Client: The target is sarcosine oxidase subunit gamma, from a Gammaproteobacteria bacterium: MIKLEIVRMSNDFLVASQRPSEGKTRSPLADAEKPPVTIDPGVIVTEMTTLGFLVVRAKSEQWAGIETALDCNLPIVPLSSLVHGELCIRWMSPTEWLVTLPAESLIDLEIKLREKGGGQIAVVDNSGGFVCIHLYGPAAELVIRKSTSYDIHSSNFPLNKVVSTTFAQSQAFLRRIGDLRFELIFRRSFADYIWRWLLDASMEYGLRLD

The starting minibinder is: RRRLRPRTEQDAYRFYYELMEDLYWDRDDEGDFGFHRLFEEIHNILRQALNETGDPEEAMNRFLRNPRFQELRRRLRR

The two are predicted to dock like this:
Amino acid sequence: MIKLEIVRMSNDFLVASQRPSEGKTRSPLADAEKPPVTIDPGVIVTEMTTLGFLVVRAKSEQWAGIETALDCNLPIVPLSSLVHGELCIRWMSPTEWLVTLPAESLIDLEIKLREKGGGQIAVVDNSGGFVCIHLYGPAAELVIRKSTSYDIHSSNFPLNKVVSTTFAQSQAFLRRIGDLRFELIFRRSFADYIWRWLLDASMEYGLRLD
Amino acid sequence: RRRLRPRTEQDAYRFYYELMEDLYWDRDDEGDFGFHRLFEEIHNILRQALNETGDPEEAMNRFLRNPRFQELRRRLRR
């Protein structure tokens, strides 16, 4: 389980990162077992290797400042997400949002959030802690249905809805990003396990790692 | 409580968030994935009340008195 600490670990206006930010760091799937080559895969997996991850924690009185820094509204309907250019903001709790953006833009946004949001917010660079993949293709829903008991029918799981769910025997954020296209965000420490699960669950359909 | 009489759906959501912040902000347990589905359920109770009444003030009253919400509220406090 991930524990998000908000204990004002950064009092310095310039000390922003818990680790060096590098947009081209080694992918957690770089040594992943390669699927058999297939011409006509039912599922295609792409790792989003150039993203930065920020976790923002705030109360509603700080939202206006945060929205100024983001140049968009926060998604405040539970389990919703908002795409604004290359920025994607996912509701995690009444007080927490998971933000992705190009890794090279992360430090500038982090500074702006702290400036506009004030001293009561927490902004945590969590880029080393998460992996983001997209799953798409004609069998993508079938593979997701094998992996979670959450009802992913489009009437319950429309575009941009995000849910925390058991995925195989792990935990992940699952988001619908297209008709047969899904986003999965999970802890880096579980990447090898989740990849092996996807290989097995996709075997009858064919899987390609792009 | 000066924000207890919502006049719009947006006002109802503002009161909802004030309540949820009070219930959740000071929790020291794992806030990762554990309560995500519980928050969806609580929100659905409010949304149903809004749809049924068409009146944000009455909807909030129904929400606050809802037995299932009261049960979920106790879980958030523990």

Consultant: All structures and binding effects here are computed, not measured, and may be mistaken.

Client: Does Y24D+W25E improve complementarity with the target?

Consultant: Yes, predicted binding improves. In the binder's first helix, Tyr24 rests against target Ser93, whereas Asp24 hydrogen-bonds to Ser93 and Thr95 and touches Pro94. Trp25 lies along target Arg57 to Lys59, while Glu25 forms a salt bridge with Lys59. The pose shifts, costing binder Tyr17 its hydrogen bonds. Neither mutation can be credited alone, and both carry forward.

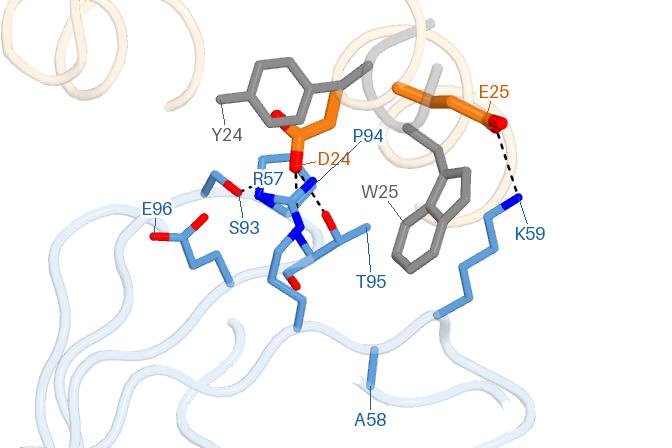
Y24D+W25E near target Lys59, Ser93 and Thr95, with old side chains gray, new ones orange and target residues blue. In every panel, a dashed line is a polar contact in that particular model; some don't hold up in repeat predictions, and the text doesn't count them.

Client: With E40K, would the binder hold the target more firmly?

Consultant: No, far less firmly in the prediction. Glu40, in the binder's second helix, forms a salt bridge with target Lys161. Lys40 puts a positive charge there instead, probably turning attraction into repulsion, and the binder shifts.

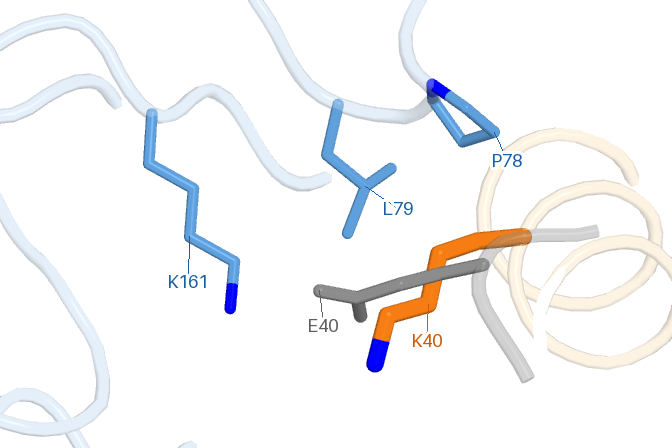
E40K beside target Pro78, Leu79 and Lys161.

Client: Does the binder bind better with F33L+F39L?

Consultant: No, predicted binding is about the same. Both sit in the second helix. Leu33 keeps the phenylalanine's contacts with target Ser164, Thr165 and Gln171 and adds Thr166; Leu39 stays against Trp91 and Pro94 and adds Ser93. The pose moves, with gains and losses elsewhere, and the pair is not kept.

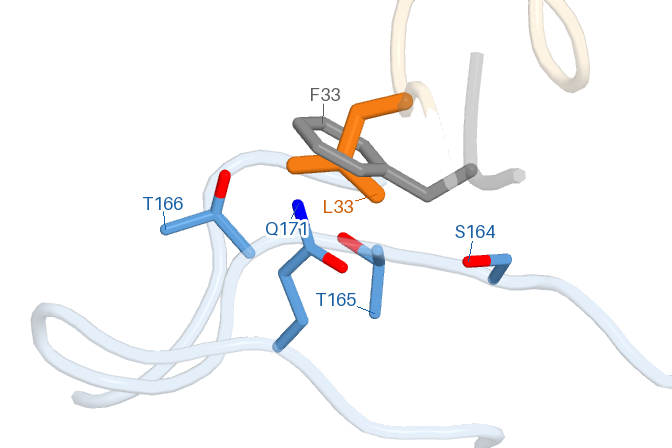
F33L near target Ser164, Thr165, Thr166 and Gln171.

Client: Is F33L alone worth pursuing?

Consultant: Yes, it is predicted to bind better, and it carries forward. Of the phenylalanine's target partners, Leu33 retains only Gln171, so the contacts don't explain the gain. The comparison does suggest that F39L cancels the benefit in the previous mutant.

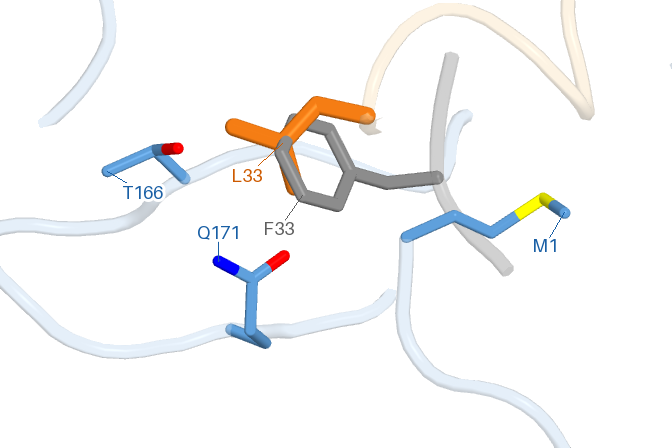
F33L near target Thr166 and Gln171, with the old binder overlaid on the new pose.

Client: Is E40P an upgrade over the best design so far?

Consultant: No, it is a large predicted downgrade. Pro40 nestles against target Pro78, Leu79 and Trp91, but the salt bridge to Lys161 disappears and the pose shifts. Proline also lacks the backbone NH that a helix relies on, which may add to the cost.

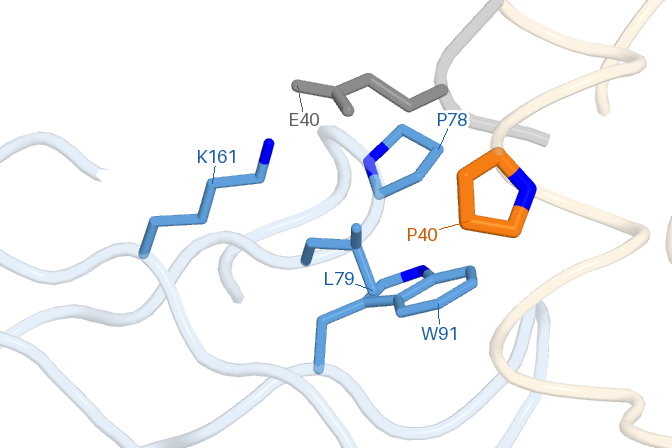
E40P among target Pro78, Leu79, Trp91 and Lys161.

Client: Does R27T make for a better fit?

Consultant: No, computed binding worsens. Arg27, in the loop after the binder's first helix, touches target Lys3 despite their like charges. Thr27 makes no lasting contact with the target. Perhaps the long side chain's contact outweighs the repulsion.

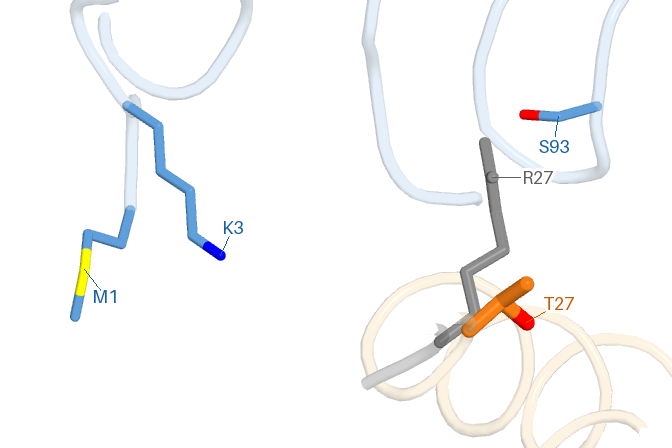
R27T near target Met1 and Lys3.

Client: Would D24S give a firmer hold?

Consultant: No, the modelled hold is much weaker. Ser24 still touches target Pro94 but loses the aspartate's hydrogen bonds to Ser93 and Thr95, including the one to the backbone. Being small and polar is apparently not enough: the carboxylate seems to supply the reach and acceptor atoms this loop needs.

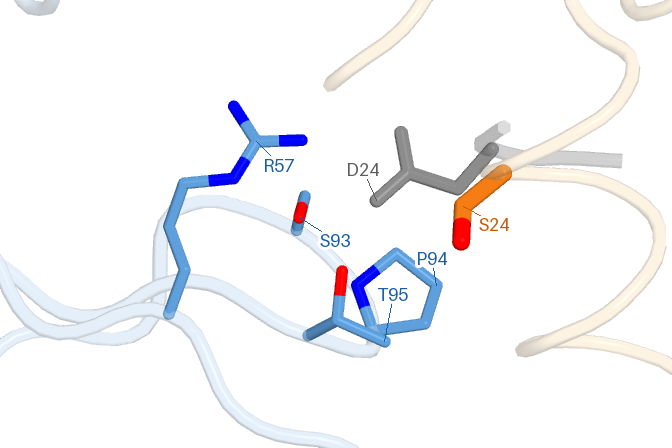
D24S beside target Ser93, Pro94 and Thr95.

Client: Is binding better with M20F?

Consultant: No, it is predicted to be far worse. In the first helix, Met20 and Phe20 both lean on target Pro94. With the ring, however, the pose shifts, and binder Asp24 loses its Ser93 hydrogen bond and its Pro94 contact. Flexible methionine probably fits where a rigid ring disturbs its neighbors.

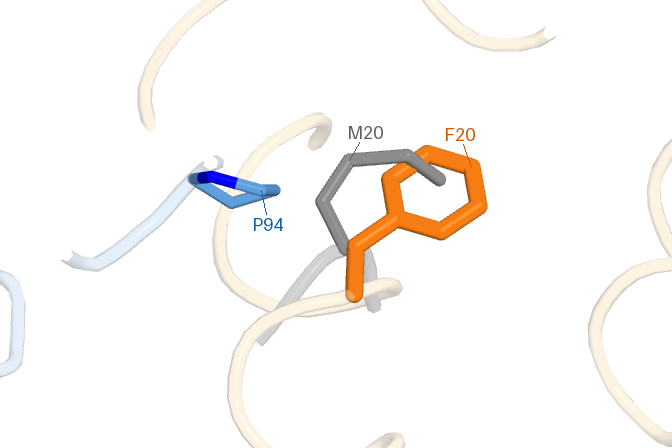
M20F against target Pro94.

Client: Is the E40D mutant worth pursuing?

Consultant: No, its predicted binding is far worse. Asp40 keeps the negative charge and the contact with target Leu79, yet makes no salt bridge with Lys161. It is one methylene shorter than glutamate, so length evidently matters along with charge.

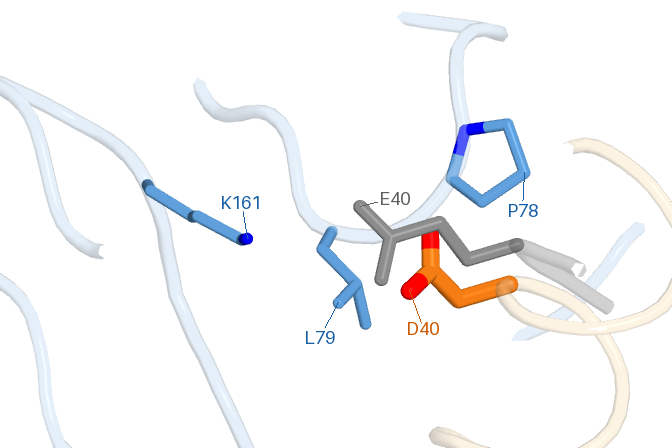
E40D near target Pro78, Leu79 and Lys161.

Client: Is H36Q an upgrade?

Consultant: Yes, it is a predicted upgrade, and it joins the best design so far. His36, in the second helix, lies against target Leu79, Trp91 and neighboring strand residues, and hydrogen-bonds to the Ser164 backbone. Gln36 touches less surface but keeps that bond and adds one to the Met92 backbone. Its flexible amide, both donor and acceptor, seems well suited to bridging these strands.

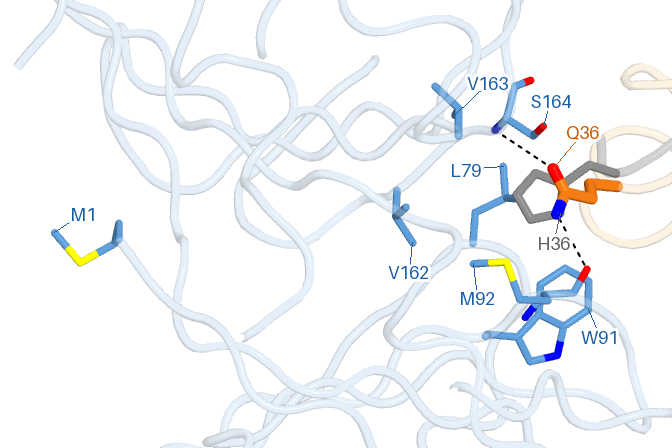
H36Q among target Leu79, Trp91, Met92 and Ser164.

Client: Does D32Y improve complementarity?

Consultant: No, predicted binding is essentially unchanged. Asp32, in the binder's loop, has no stable target partner. Tyr32 reaches target Met92 and Phe173 and hydrogen-bonds to Glu96. The contacts don't explain why this brings no gain, and Asp32 stays.

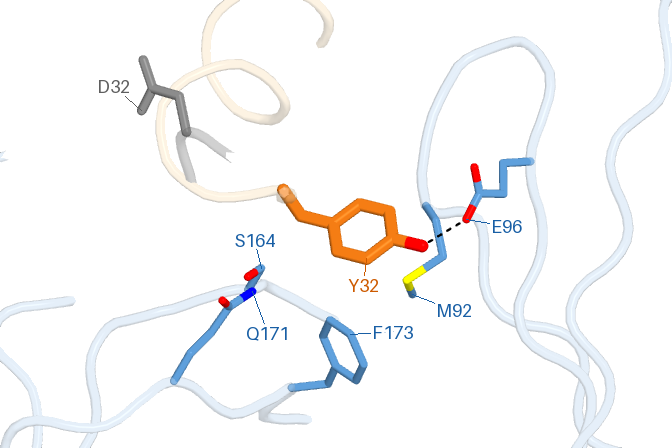
D32Y near target Met92, Glu96 and Phe173, with the old binder overlaid on the new pose.

Client: With E21Y, would the binder grip more firmly?

Consultant: No, less firmly, according to the prediction. Glu21, in the first helix, hydrogen-bonds to the side chain and backbone of target Ser60, despite the like charge of Glu61 nearby. Tyr21 still touches Lys59 and Thr95 but loses those bonds, and binder Glu25 swaps its salt bridge from Lys59 to Arg57. The ring may be too bulky here.

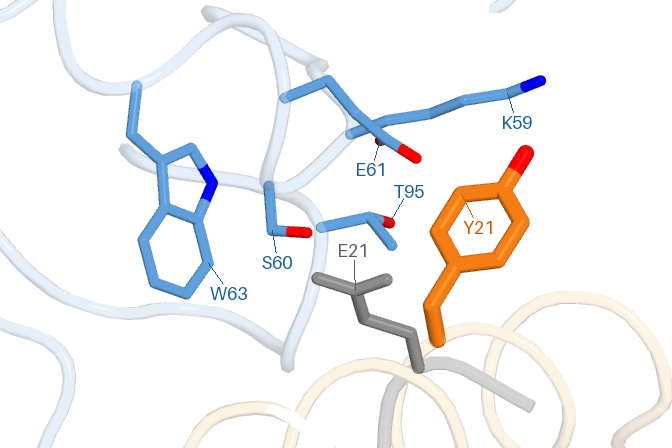
E21Y near target Lys59, Ser60, Glu61 and Thr95.

Client: Does the binder do better with D24K+F39L?

Consultant: No, predicted binding is far worse. This mutant has no reliable placement on the target, so its contacts can't be described. Lysine cannot accept the hydrogen bonds that Asp24 takes from target Ser93 and Thr95, a plausible cause, but replacing Phe39 beside target Trp91 may also contribute.

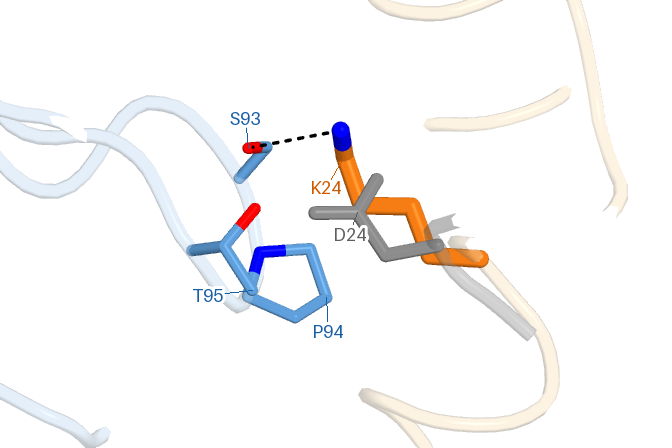
D24K with target Ser93, Pro94 and Thr95.

Client: Is Y17R+E21A worth pursuing?

Consultant: Not for binding, which is predicted to stay about level. In the first helix, Arg17 takes over the tyrosine's contacts with target Trp63 and Ile76. Ala21 touches Trp63, giving up the Ser60 hydrogen bonds but also the like charge near Glu61. Those bonds may be dispensable, unless Arg17 compensates. Neither mutation is kept.

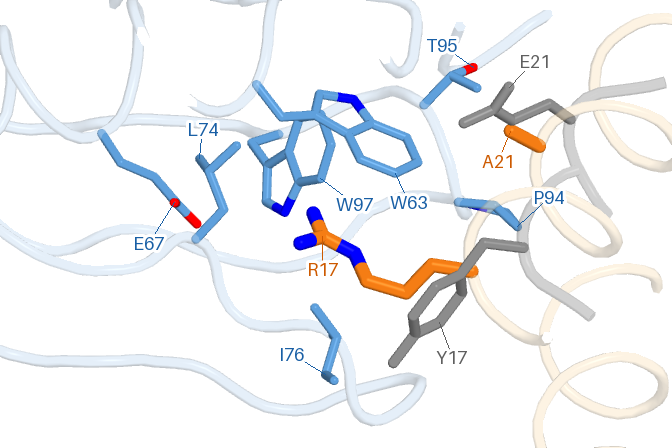
Y17R+E21A near target Trp63, Ile76 and Thr95.

Client: Is E25R an upgrade over the best design so far?

Consultant: No, it is predicted to be a sideways move. Arg25 replaces the salt bridge to target Lys59 with a like-charge pairing, at no evident cost. That bridge seems to matter little, which hints that Asp24 drives the gain in the first mutant. Glu25 stays.

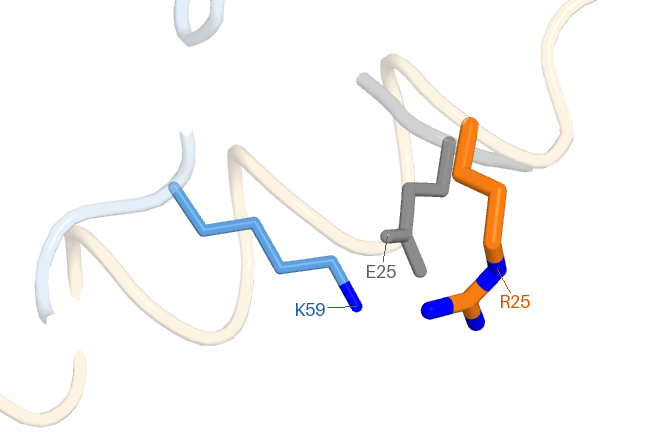
E25R beside target Lys59.

Client: Does E21D+E40L improve the fit?

Consultant: No, modelled binding worsens. Asp21 preserves the hydrogen bonds to target Ser60, though it no longer touches Thr95. Leu40 meets target Pro78 in place of Leu79 and cannot pair with Lys161. Given the other mutants at position 40, the missing salt bridge is the likelier cause, though this pair cannot settle it.

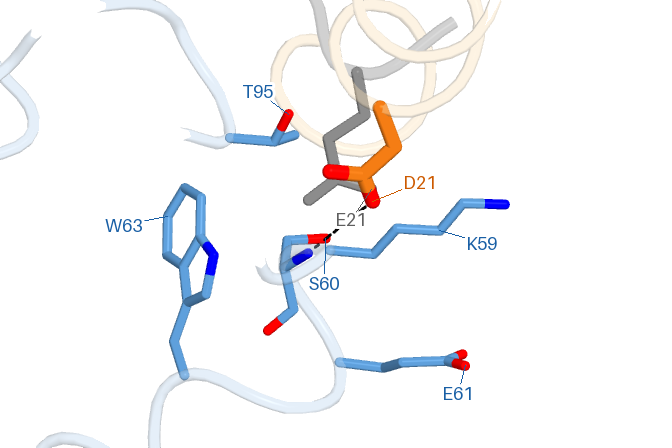
E21D near target Lys59, Ser60 and Thr95.

Client: Would D24L+E25Q hold the target more firmly?

Consultant: No, the expected hold is far weaker. Leu24 resembles aspartate in shape and still meets target Pro94, but its side chain cannot hydrogen-bond to Ser93 or Thr95. Gln25 only grazes target Lys59, and the pose shifts. Since position 25 tolerates even arginine, losing Asp24 is the more probable cause.

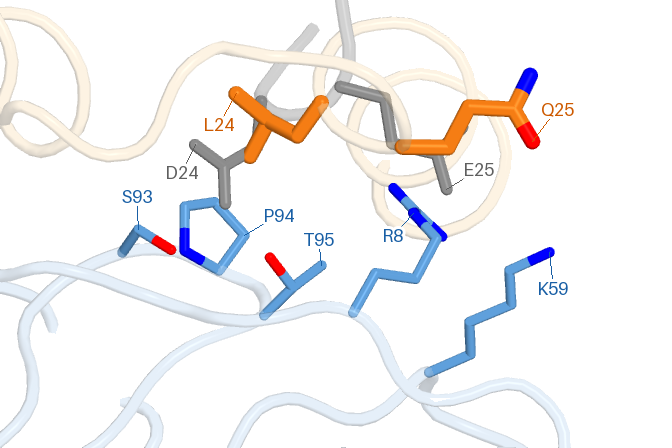
D24L+E25Q near target Lys59, Ser93, Pro94 and Thr95.

Client: Does the binder bind better with H43Y?

Consultant: No, about the same in the prediction. In the second helix, either ring rests against target Val77 and Pro78. The larger tyrosine finds no new partner, so it seems to add little, and His43 stays.

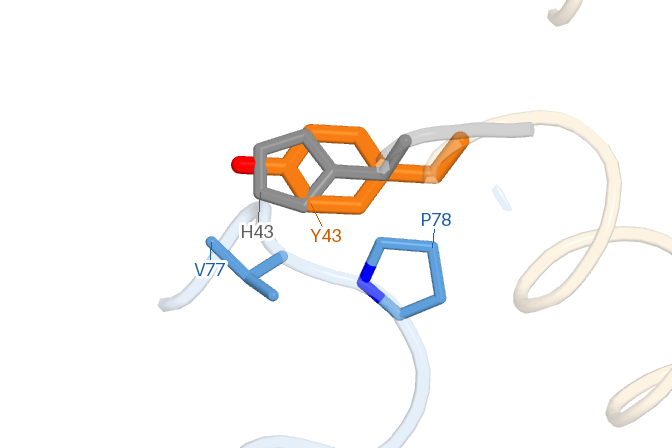
H43Y against target Val77 and Pro78.

Client: Which design is best overall?

Consultant: The one carrying Y24D+W25E+F33L+H36Q, which has a confidently modelled interface and is predicted to bind far better than the start: RRRLRPRTEQDAYRFYYELMEDLDEDRDDEGDLGFQRLFEEIHNILRQALNETGDPEEAMNRFLRNPRFQELRRRLRR

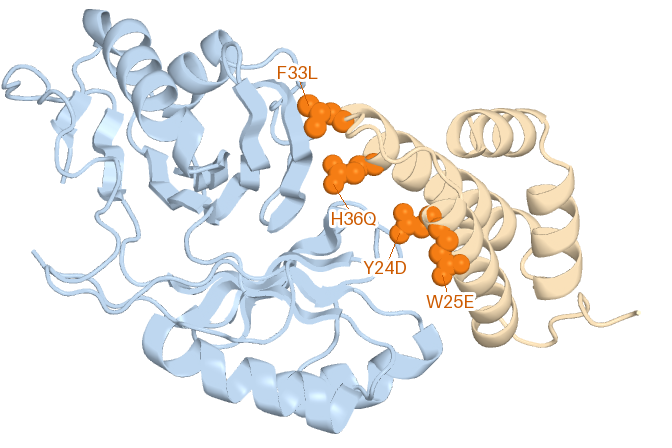
The final complex, with the target pale blue, the binder pale orange and side chains that differ from the start as orange spheres.

Client: What does this target want from a binder?

Consultant: The predictions favor precisely placed polar side chains. Binder Asp24 hydrogen-bonds to target Ser93 and Thr95, Gln36 bridges the Met92 and Ser164 backbones, and Glu40 has the charge and length to pair with Lys161. Around these, they favor flexible Met20 against target Pro94, leucine over phenylalanine at 33, Arg27 over threonine and, more tentatively, Phe39 against target Trp91.

Binder positions 25, 32 and 43 accept the alternatives tried, as do 17 and 21 when changed together to arginine and alanine, but without predicted gain. The predictions argue against aromatic rings at 20 or 21, against giving up the aspartate at 24, and against shortening, removing or reversing the acid at 40.